# Redesigning a minibinder against a DinB family protein

The target is a DinB family protein from Cytophagales: MQTDLIRQLWKTHQQALAGPLSKLSDDNRRNRLTPETASAGFIALHIAETMLTFSRPLFGTKIDFQPQTLRAEDEGKEIGIPYIRSLLGQAQEAVTTAIGETSEVQWNEVVHLPWGEVTRFQGLVFMMHHNSYHIGQLMQAMKKGKTN

The starting binder: NPGETDKEKLERRVEALIKILKDIIKNSKDPEEREKARKDLKFLYFGYYFYPDAFRFLKKLLGVR

Here is the predicted structure of the unmutated complex.
Amino acid sequence: MQTDLIRQLWKTHQQALAGPLSKLSDDNRRNRLTPETASAGFIALHIAETMLTFSRPLFGTKIDFQPQTLRAEDEGKEIGIPYIRSLLGQAQEAVTTAIGETSEVQWNEVVHLPWGEVTRFQGLVFMMHHNSYHIGQLMQAMKKGKTN
Amino acid sequence: NPGETDKEKLERRVEALIKILKDIIKNSKDPEEREKARKDLKFLYFGYYFYPDAFRFLKKLLGVR
Repeated sequence: MQTDLIRQLWKTHQQALAGPLSKLSDDNRRNRLTPETASAGFIALHIAETMLTFSRPLFGTKIDFQPQTLRAEDEGKEIGIPYIRSLLGQAQEAVTTAIGETSEVQWNEVVHLPWGEVTRFQGLVFMMHHNSYHIGQLMQAMKKGKTN
Repeated sequence: NPGETDKEKLERRVEALIKILKDIIKNSKDPEEREKARKDLKFLYFGYYFYPDAFRFLKKLLGVR
């Protein structure tokens, strides 16, 4: 019931991400909307890294990766699209599995984040909000951005 | 610190500020001061970890201090 709605929300969210993420390519990955903002490739990787980072306190996920977009500006480091897509896949699979294993009681449990306490459900909502925010940035960078 | 990179300096200043804000949240007798410290702590974590476009402004803010 509550868990069925949350699974449906996540599925709809993933469908909304898929189109924009599928458009990332070698032709546009270095595009930046402005010189001061991150490139499309960096933003896509950031979406993956933050999902995995959120998934740890929310769901206990233990997928190791070398952070490149956390506590960092985009300084033009080359990041291959296959790695970006692999990490995105791992992040989405981990969250999907965790959602399927999370009970109604667990959704209402408080989770301790470094900046405060939220319910597990609120944490998932923030993750989806953060993904959507960066998908908007990604689309603008790919569509209107320039290589710097 | 001699030999310290800009990234190491930023990290040190961010962590020092986190400690100060957490101390205020725990120990201040002024509810408005505690609430402002909570908001500042959230802003710091968001700017430092989750919104790369804010990172440049965070560097400038902390470097001025």

Every structure and every effect on binding described here is computed, with none measured in the lab.

1. The first design changes binder leucine 41 to valine and phenylalanine 50 to isoleucine. Leu41 only grazes target Pro114, while Phe50 lies against target Thr50, Phe54, Trp115 and His130 and hydrogen-bonds through its backbone to target His46, His130 and His134. Were the binder to take on both replacements, the predicted result would be a loss of binding. No reliable pose emerges. Losing such a well-connected ring is the likelier cause, though the two changes are not separated. The starting design remains the parent, the best so far on which each new design is built.

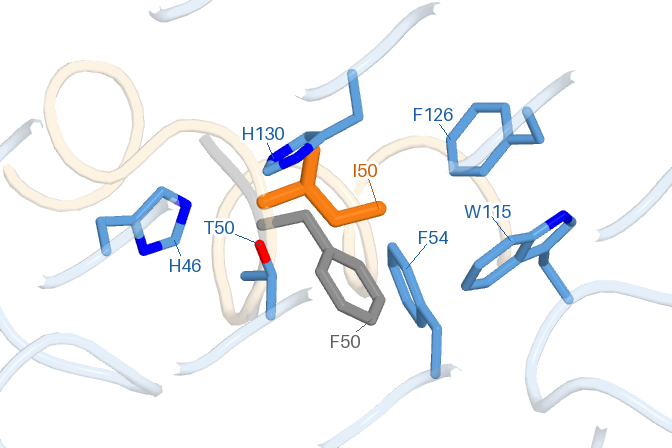
Phenylalanine 50 to isoleucine near target His46, Phe54, Trp115 and His130, with the old side chain gray, the new one orange and target residues blue. Here and below, any dashes link polar atoms that lie close in one sampled model; some don't hold up in repeat predictions, and the text doesn't count them.

2. Next comes proline 52 to tyrosine, at the start of the binder's third helix, where the proline rests against target Phe42 and His46. As a result of this replacement, predicted affinity decreases. The binder has no dependable placement, perhaps because tyrosine is too bulky here and lacks proline's backbone rigidity.

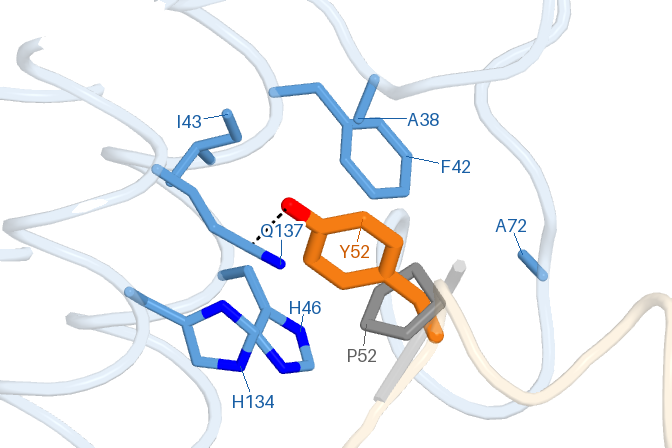
Proline 52 to tyrosine, with target Phe42, His46 and His134.

3. Further along that helix, lysine 59 to aspartate alters a residue that forms a salt bridge with target Glu73. Bottom line on this replacement: poorer predicted binding. The modelled complex is uncertain, but putting a negative charge near a glutamate plausibly turns attraction into repulsion.

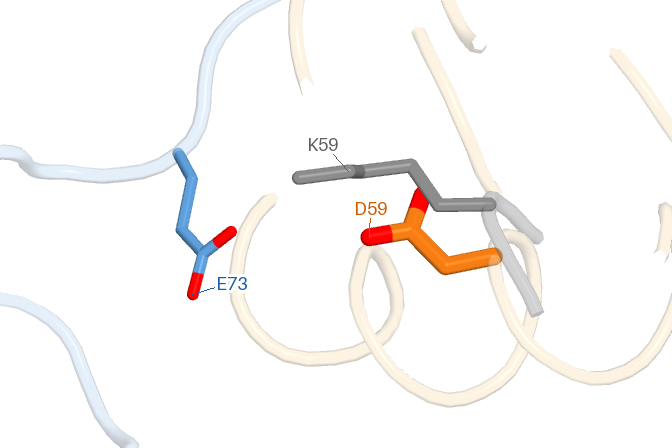
Lysine 59 to aspartate, with target Glu73.

4. This design pairs tyrosine 49 to leucine with aspartate 53 to proline. Tyr49 leans on target Arg71, and Asp53 touches target Thr37 and hydrogen-bonds to target Gln137. With these replacements, the modelled binder appears to bind less tightly. Its position cannot be pinned down. Leucine offers no flat ring for the arginine, and proline cannot make aspartate's side-chain hydrogen bond, so either could be responsible.

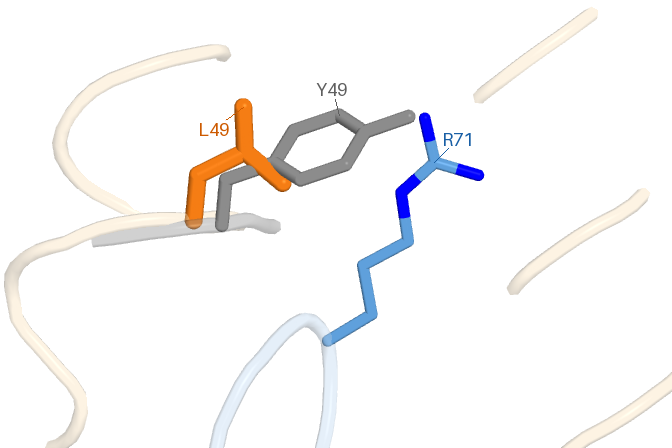
Tyrosine 49 to leucine, with target Arg71.

5. Tyrosine 49 to tryptophan changes that same neighbor of target Arg71, this time alone. For this variant, computed affinity relative to the parent stays about level. Trp49 keeps the arginine contact and reaches target Leu70, while binder Phe50 picks up target Thr53. There seems to be room for a larger ring but little reward, and the parent stays.

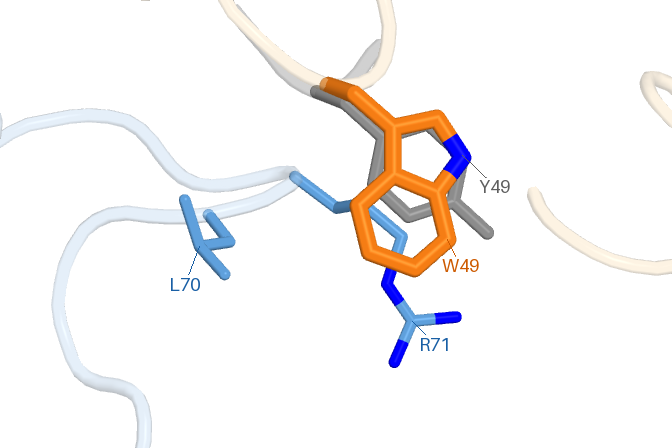
Tyrosine 49 to tryptophan, with target Leu70 and Arg71.

6. Here tyrosine 48 and tyrosine 49 both go to glutamate. Each lies against target Arg71, and Tyr48 also shares a backbone-to-backbone hydrogen bond with it. In this variant, the binder's predicted hold on the target is weaker. No convincing pose is found, suggesting that opposite charge does not substitute for the pair of rings beside the arginine.

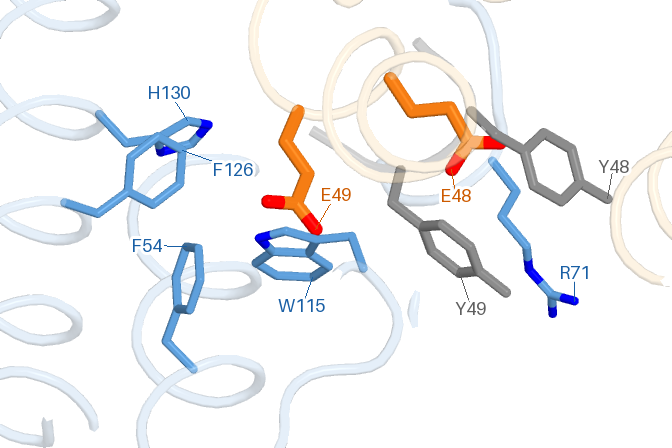
Tyrosines 48 and 49 to glutamate, laid onto the parent's pose, with target Arg71 and Trp115.

7. In the binder's second helix, lysine 42 to arginine accompanies tyrosine 45 to arginine. Both original residues touch target Trp115, and Tyr45 also meets target Pro114. Were the binder to take on both, the expected result would be essentially no change in binding. Arg42 finds no steady partner, but Arg45 still lies against Trp115, where its flat, positive tip may stand in for a ring. The backbone bond to target Arg71 moves from binder Tyr48 to Tyr49, binder Arg56 gains target Glu73, and binder Asp53 leaves target Thr37. Neither replacement is kept.

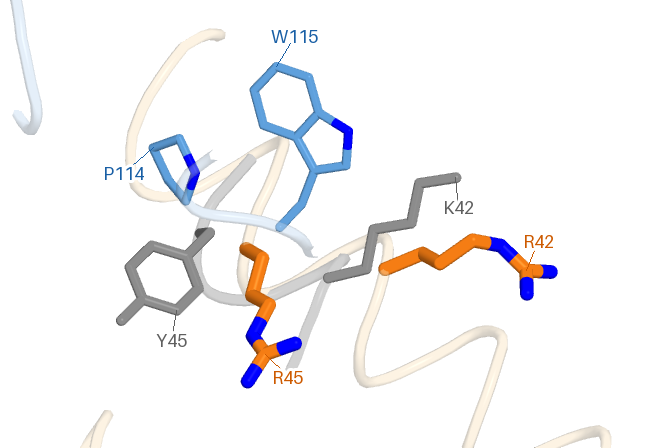
Tyrosine 45 and lysine 42 to arginine, with target Pro114 and Trp115.

8. Phenylalanine 46 to isoleucine alters a second-helix residue nestled against target Trp115 and Phe126. As a result of the replacement, predicted affinity increases. Ile46 keeps both partners, binder Phe50 gains target Thr53, and binder Asp53 hydrogen-bonds to target Tyr133 while leaving target Thr37. The backbone bond to target Arg71 passes from binder Tyr48 to Tyr49. A smaller hydrophobic side chain may let the helix settle more comfortably. This design becomes the parent.

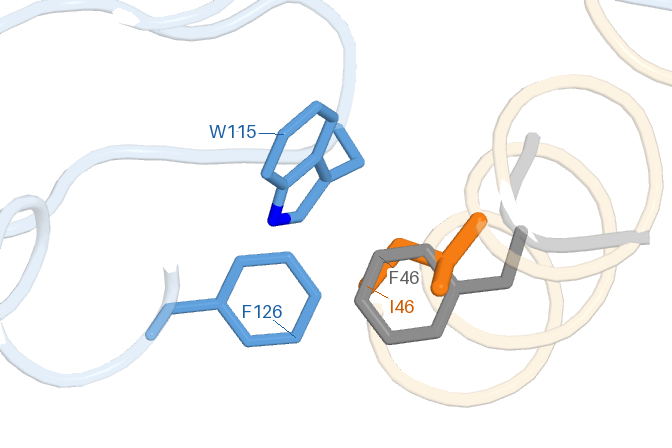
Phenylalanine 46 to isoleucine, with target Trp115 and Phe126.

9. Proline 52 to isoleucine returns to the residue facing target Phe42 and His46. Bottom line on this design: poorer computed binding. Ile52 adds target Ala38, Ile43 and His134, and binder Tyr51 reaches target Phe126. However, binder Tyr49 loses its backbone bond to target Arg71, and binder Phe50 loses target Thr53. The new contacts seem to come at the expense of the neighbors' fit.

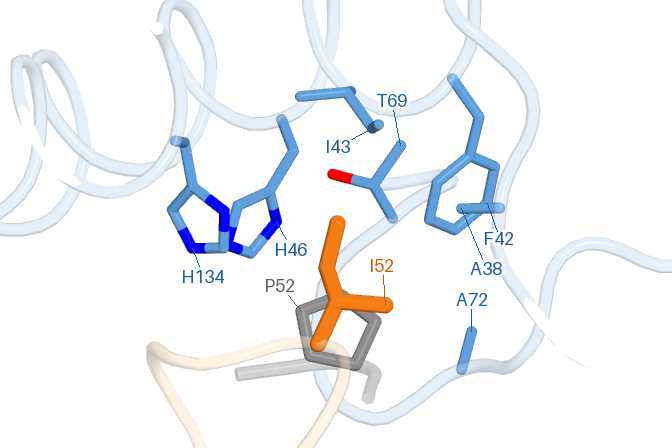
Proline 52 to isoleucine, with target Ala38, Phe42, Ile43, His46 and His134.

10. This design combines glutamate 11 to histidine with proline 52 to aspartate. Glu11, in the first helix, forms a salt bridge with target Arg71, and Pro52 sits against target Phe42 and His46. With both replacements, the binder is predicted to bind less tightly. His11 merely rests on the arginine, Asp52 only skims its surroundings, and binder Asp53 loses its hydrogen bond to target Gln137. New contacts from binder Tyr51 to target Phe126 and binder Arg56 to target Glu73 do not compensate. The earlier losses at position 52 make the proline's removal the main suspect.

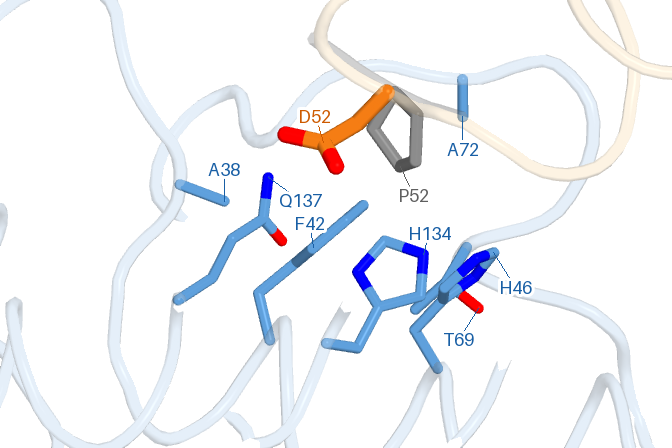
Proline 52 to aspartate, with target Phe42, His46, His134 and Gln137.

11. Lysine 42 to methionine comes with tyrosine 48 to glutamine. Lys42 touches target Trp115, and Tyr48 touches target Arg71. For this variant, predicted affinity relative to the parent falls sharply. There is no trustworthy pose to inspect. The loss could reflect the missing positive charge, the missing ring or both.

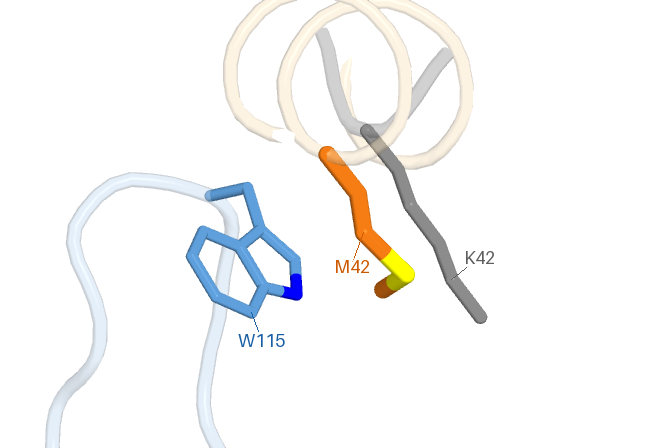
Lysine 42 to methionine, laid onto the parent's pose, with target Trp115.

12. Phenylalanine 55 to arginine changes a third-helix residue lying along the target loop of Arg71, Ala72 and Glu73. In this variant, the binder's computed hold is weaker. Arg55 touches the same three residues, so the contacts alone do not explain it. Possibly the spot prefers a nonpolar side chain to a positive charge so near target Arg71.

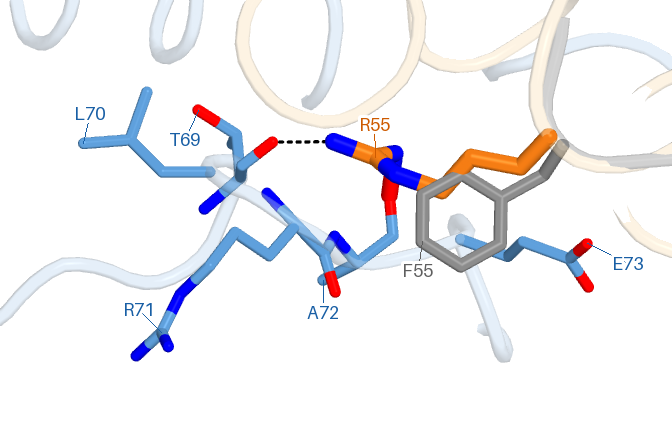
Phenylalanine 55 to arginine, with target Arg71, Ala72 and Glu73.

13. Next are lysine 22 to arginine, in the first helix, and alanine 54 to lysine, in the third. Lys22 just brushes target Pro114, and Ala54 has no steady partner on the target. Were the binder to take on both, the predicted result would be an improvement in binding. Arg22 hydrogen-bonds to the backbone of Pro114, while Lys54 lightly touches target Tyr133. Arginine's reach and multiple hydrogen-bond donors offer a plausible reason, but neither replacement is tested alone. Both carry forward into the new parent.

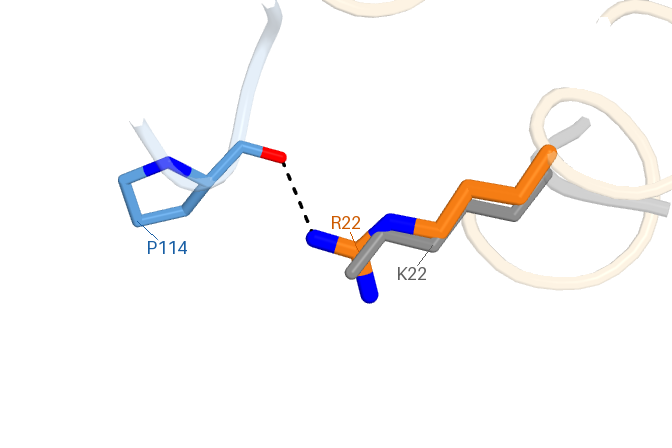
Lysine 22 to arginine, with target Pro114.

14. Tyrosine 51 to valine sits in the loop between the binder's second and third helices, where the tyrosine contacts target His130 and Tyr133. As a result of this replacement, predicted affinity decreases steeply. Val51 keeps only Tyr133, and binder Asp53 loses both its packing and its hydrogen bond with that residue. Valine is probably too short to span the site and support its neighbor.

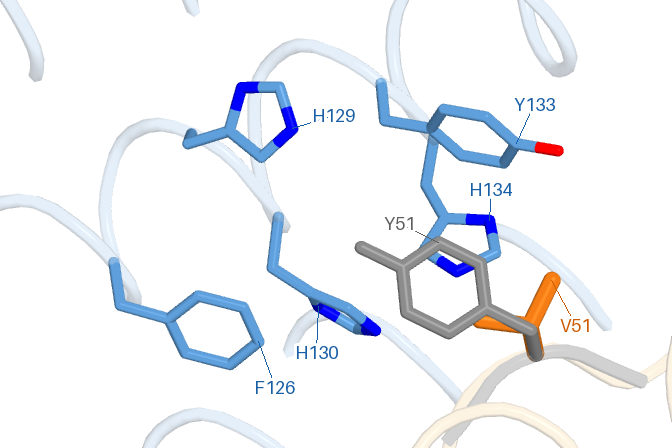
Tyrosine 51 to valine, with target His130 and Tyr133.

15. This design joins lysine 42 to aspartate with tyrosine 49 to phenylalanine. Lys42 rests on target Trp115, while Tyr49 lies against target Arg71 and bonds to it backbone to backbone. Bottom line on the pair: much poorer predicted binding. The pose becomes unreliable. Phenylalanine removes only a hydroxyl, so the charge reversal beside tryptophan's electron-rich ring looks the likelier cause, though it is not isolated.

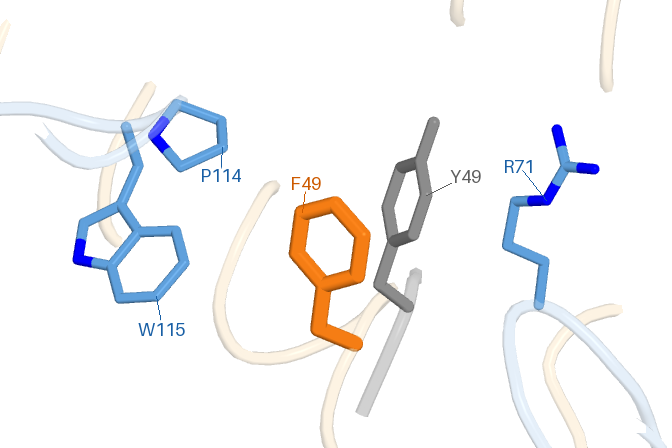
Tyrosine 49 to phenylalanine, laid onto the parent's pose, with target Arg71, Pro114 and Trp115.

16. Tyrosine 45 to aspartate changes the ring that covers target Pro114 and Trp115. With this replacement, the modelled binder appears to bind far less tightly. No credible placement remains. Tyrosine and the arginine tolerated earlier both offer reach and a flat surface, whereas short, negative aspartate is probably a poor match for this nonpolar loop.

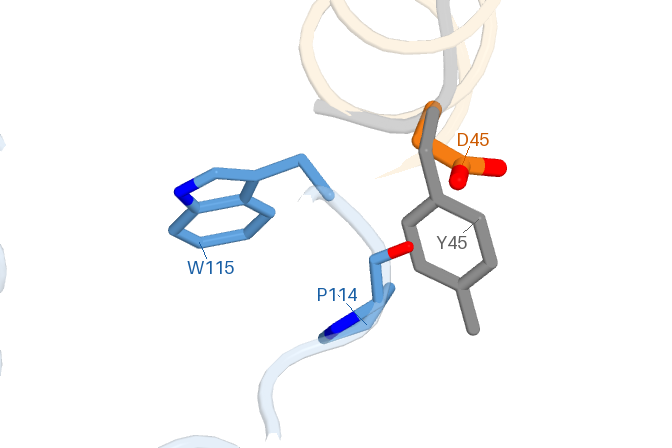
Tyrosine 45 to aspartate, with target Pro114 and Trp115.

17. Leucine 41 to tryptophan alters a second-helix residue that, in the current parent, touches target Trp115. For this variant, computed affinity relative to the parent falls a long way. Trp41 contacts both target Pro114 and Trp115, but binder Arg22 loses its hydrogen bond to Pro114. The large ring may crowd the arginine out.

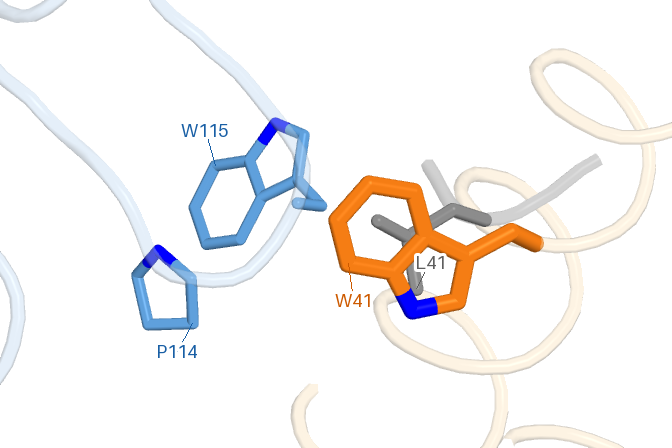
Leucine 41 to tryptophan, with target Pro114 and Trp115.

18. Phenylalanine 55 to isoleucine revisits the residue alongside target Arg71, Ala72 and Glu73. In this variant, the binder's predicted hold on the target is stronger. Ile55 keeps the same partners, so the contacts give no clear explanation. A compact nonpolar side chain may fit this loop better than either a ring or arginine. This design becomes the parent.

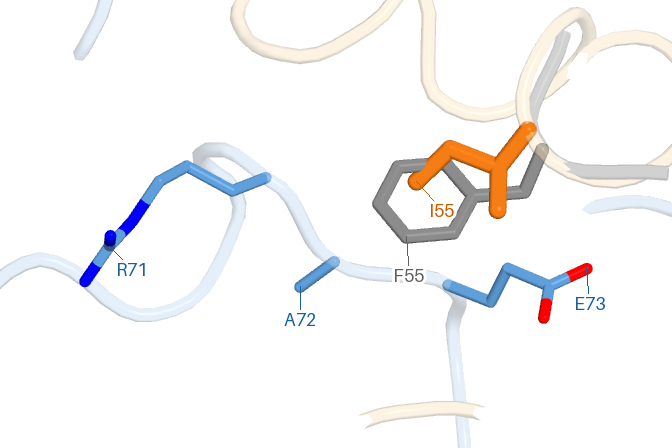
Phenylalanine 55 to isoleucine, with target Arg71, Ala72 and Glu73.

19. Glutamate 11 to alanine acts on the first-helix residue that forms a salt bridge with target Arg71. Were the binder to take on this replacement, the expected result would be about the same binding. Ala11 makes no lasting target contact, which suggests the bridge contributes little. The parent keeps Glu11.

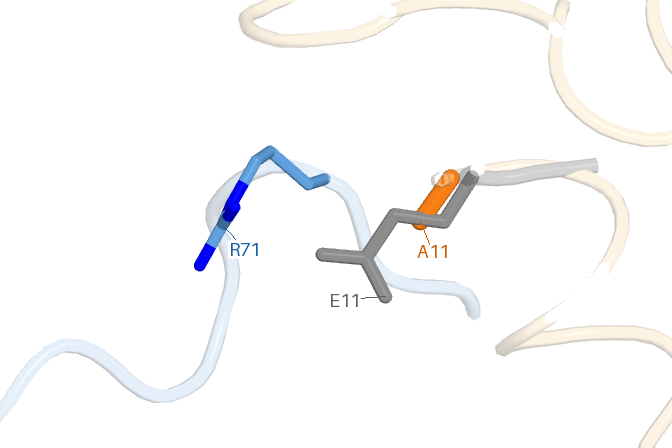
Glutamate 11 to alanine, with target Arg71.

The best design overall is design 18, which carries lysine 22 to arginine, phenylalanine 46 to isoleucine, alanine 54 to lysine and phenylalanine 55 to isoleucine. It is predicted to bind far better than the starting binder, and its interface is modelled with confidence.

Its sequence: NPGETDKEKLERRVEALIKILRDIIKNSKDPEEREKARKDLKFLYIGYYFYPDKIRFLKKLLGVR

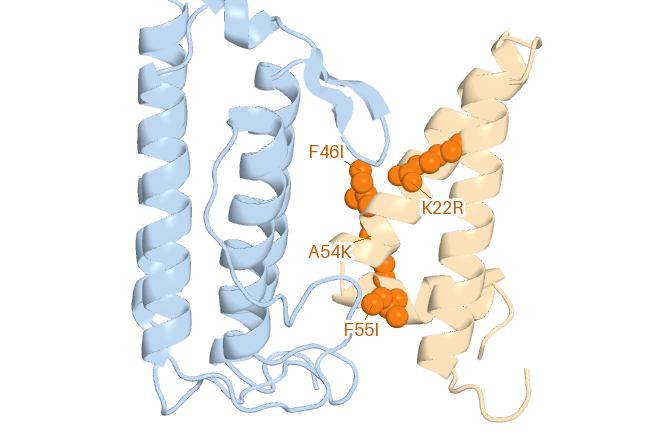
The final complex, with the target pale blue, the binder pale orange and the side chains that differ from the start as orange spheres.

So what does this target want? At the center, the predictions favor keeping binder Phe50, Tyr51, Pro52 and Asp53, which meet the target's helices around His46, His130, Tyr133 and Gln137. The evidence is clearest for the long aromatic side chain at 51 and the proline at 52, since positions 50 and 53 change only alongside other replacements.

Around target Pro114 and Trp115, the predictions favor isoleucine at binder position 46, a broad side chain such as tyrosine at 45, and leucine over tryptophan at 41. A positive residue at 42 is the safer choice, and Arg22 supplies a hydrogen bond in an improvement it shares with Lys54.

Along the target loop from Arg71 to Glu73, they favor tyrosine at binder position 48 and tyrosine or tryptophan at 49, judging partly from paired replacements, with isoleucine at 55 and lysine at 59. The salt bridge from binder Glu11 appears dispensable.

The predictions argue against acidic residues at binder positions 45 and 59, and probably at 42, 48, 49 and 52, and against arginine at 55. They also warn against adding bulk just to gain contacts: binder Ile52 and Trp41 each touch more of the target, yet each costs a neighbor a hydrogen bond and lowers predicted binding.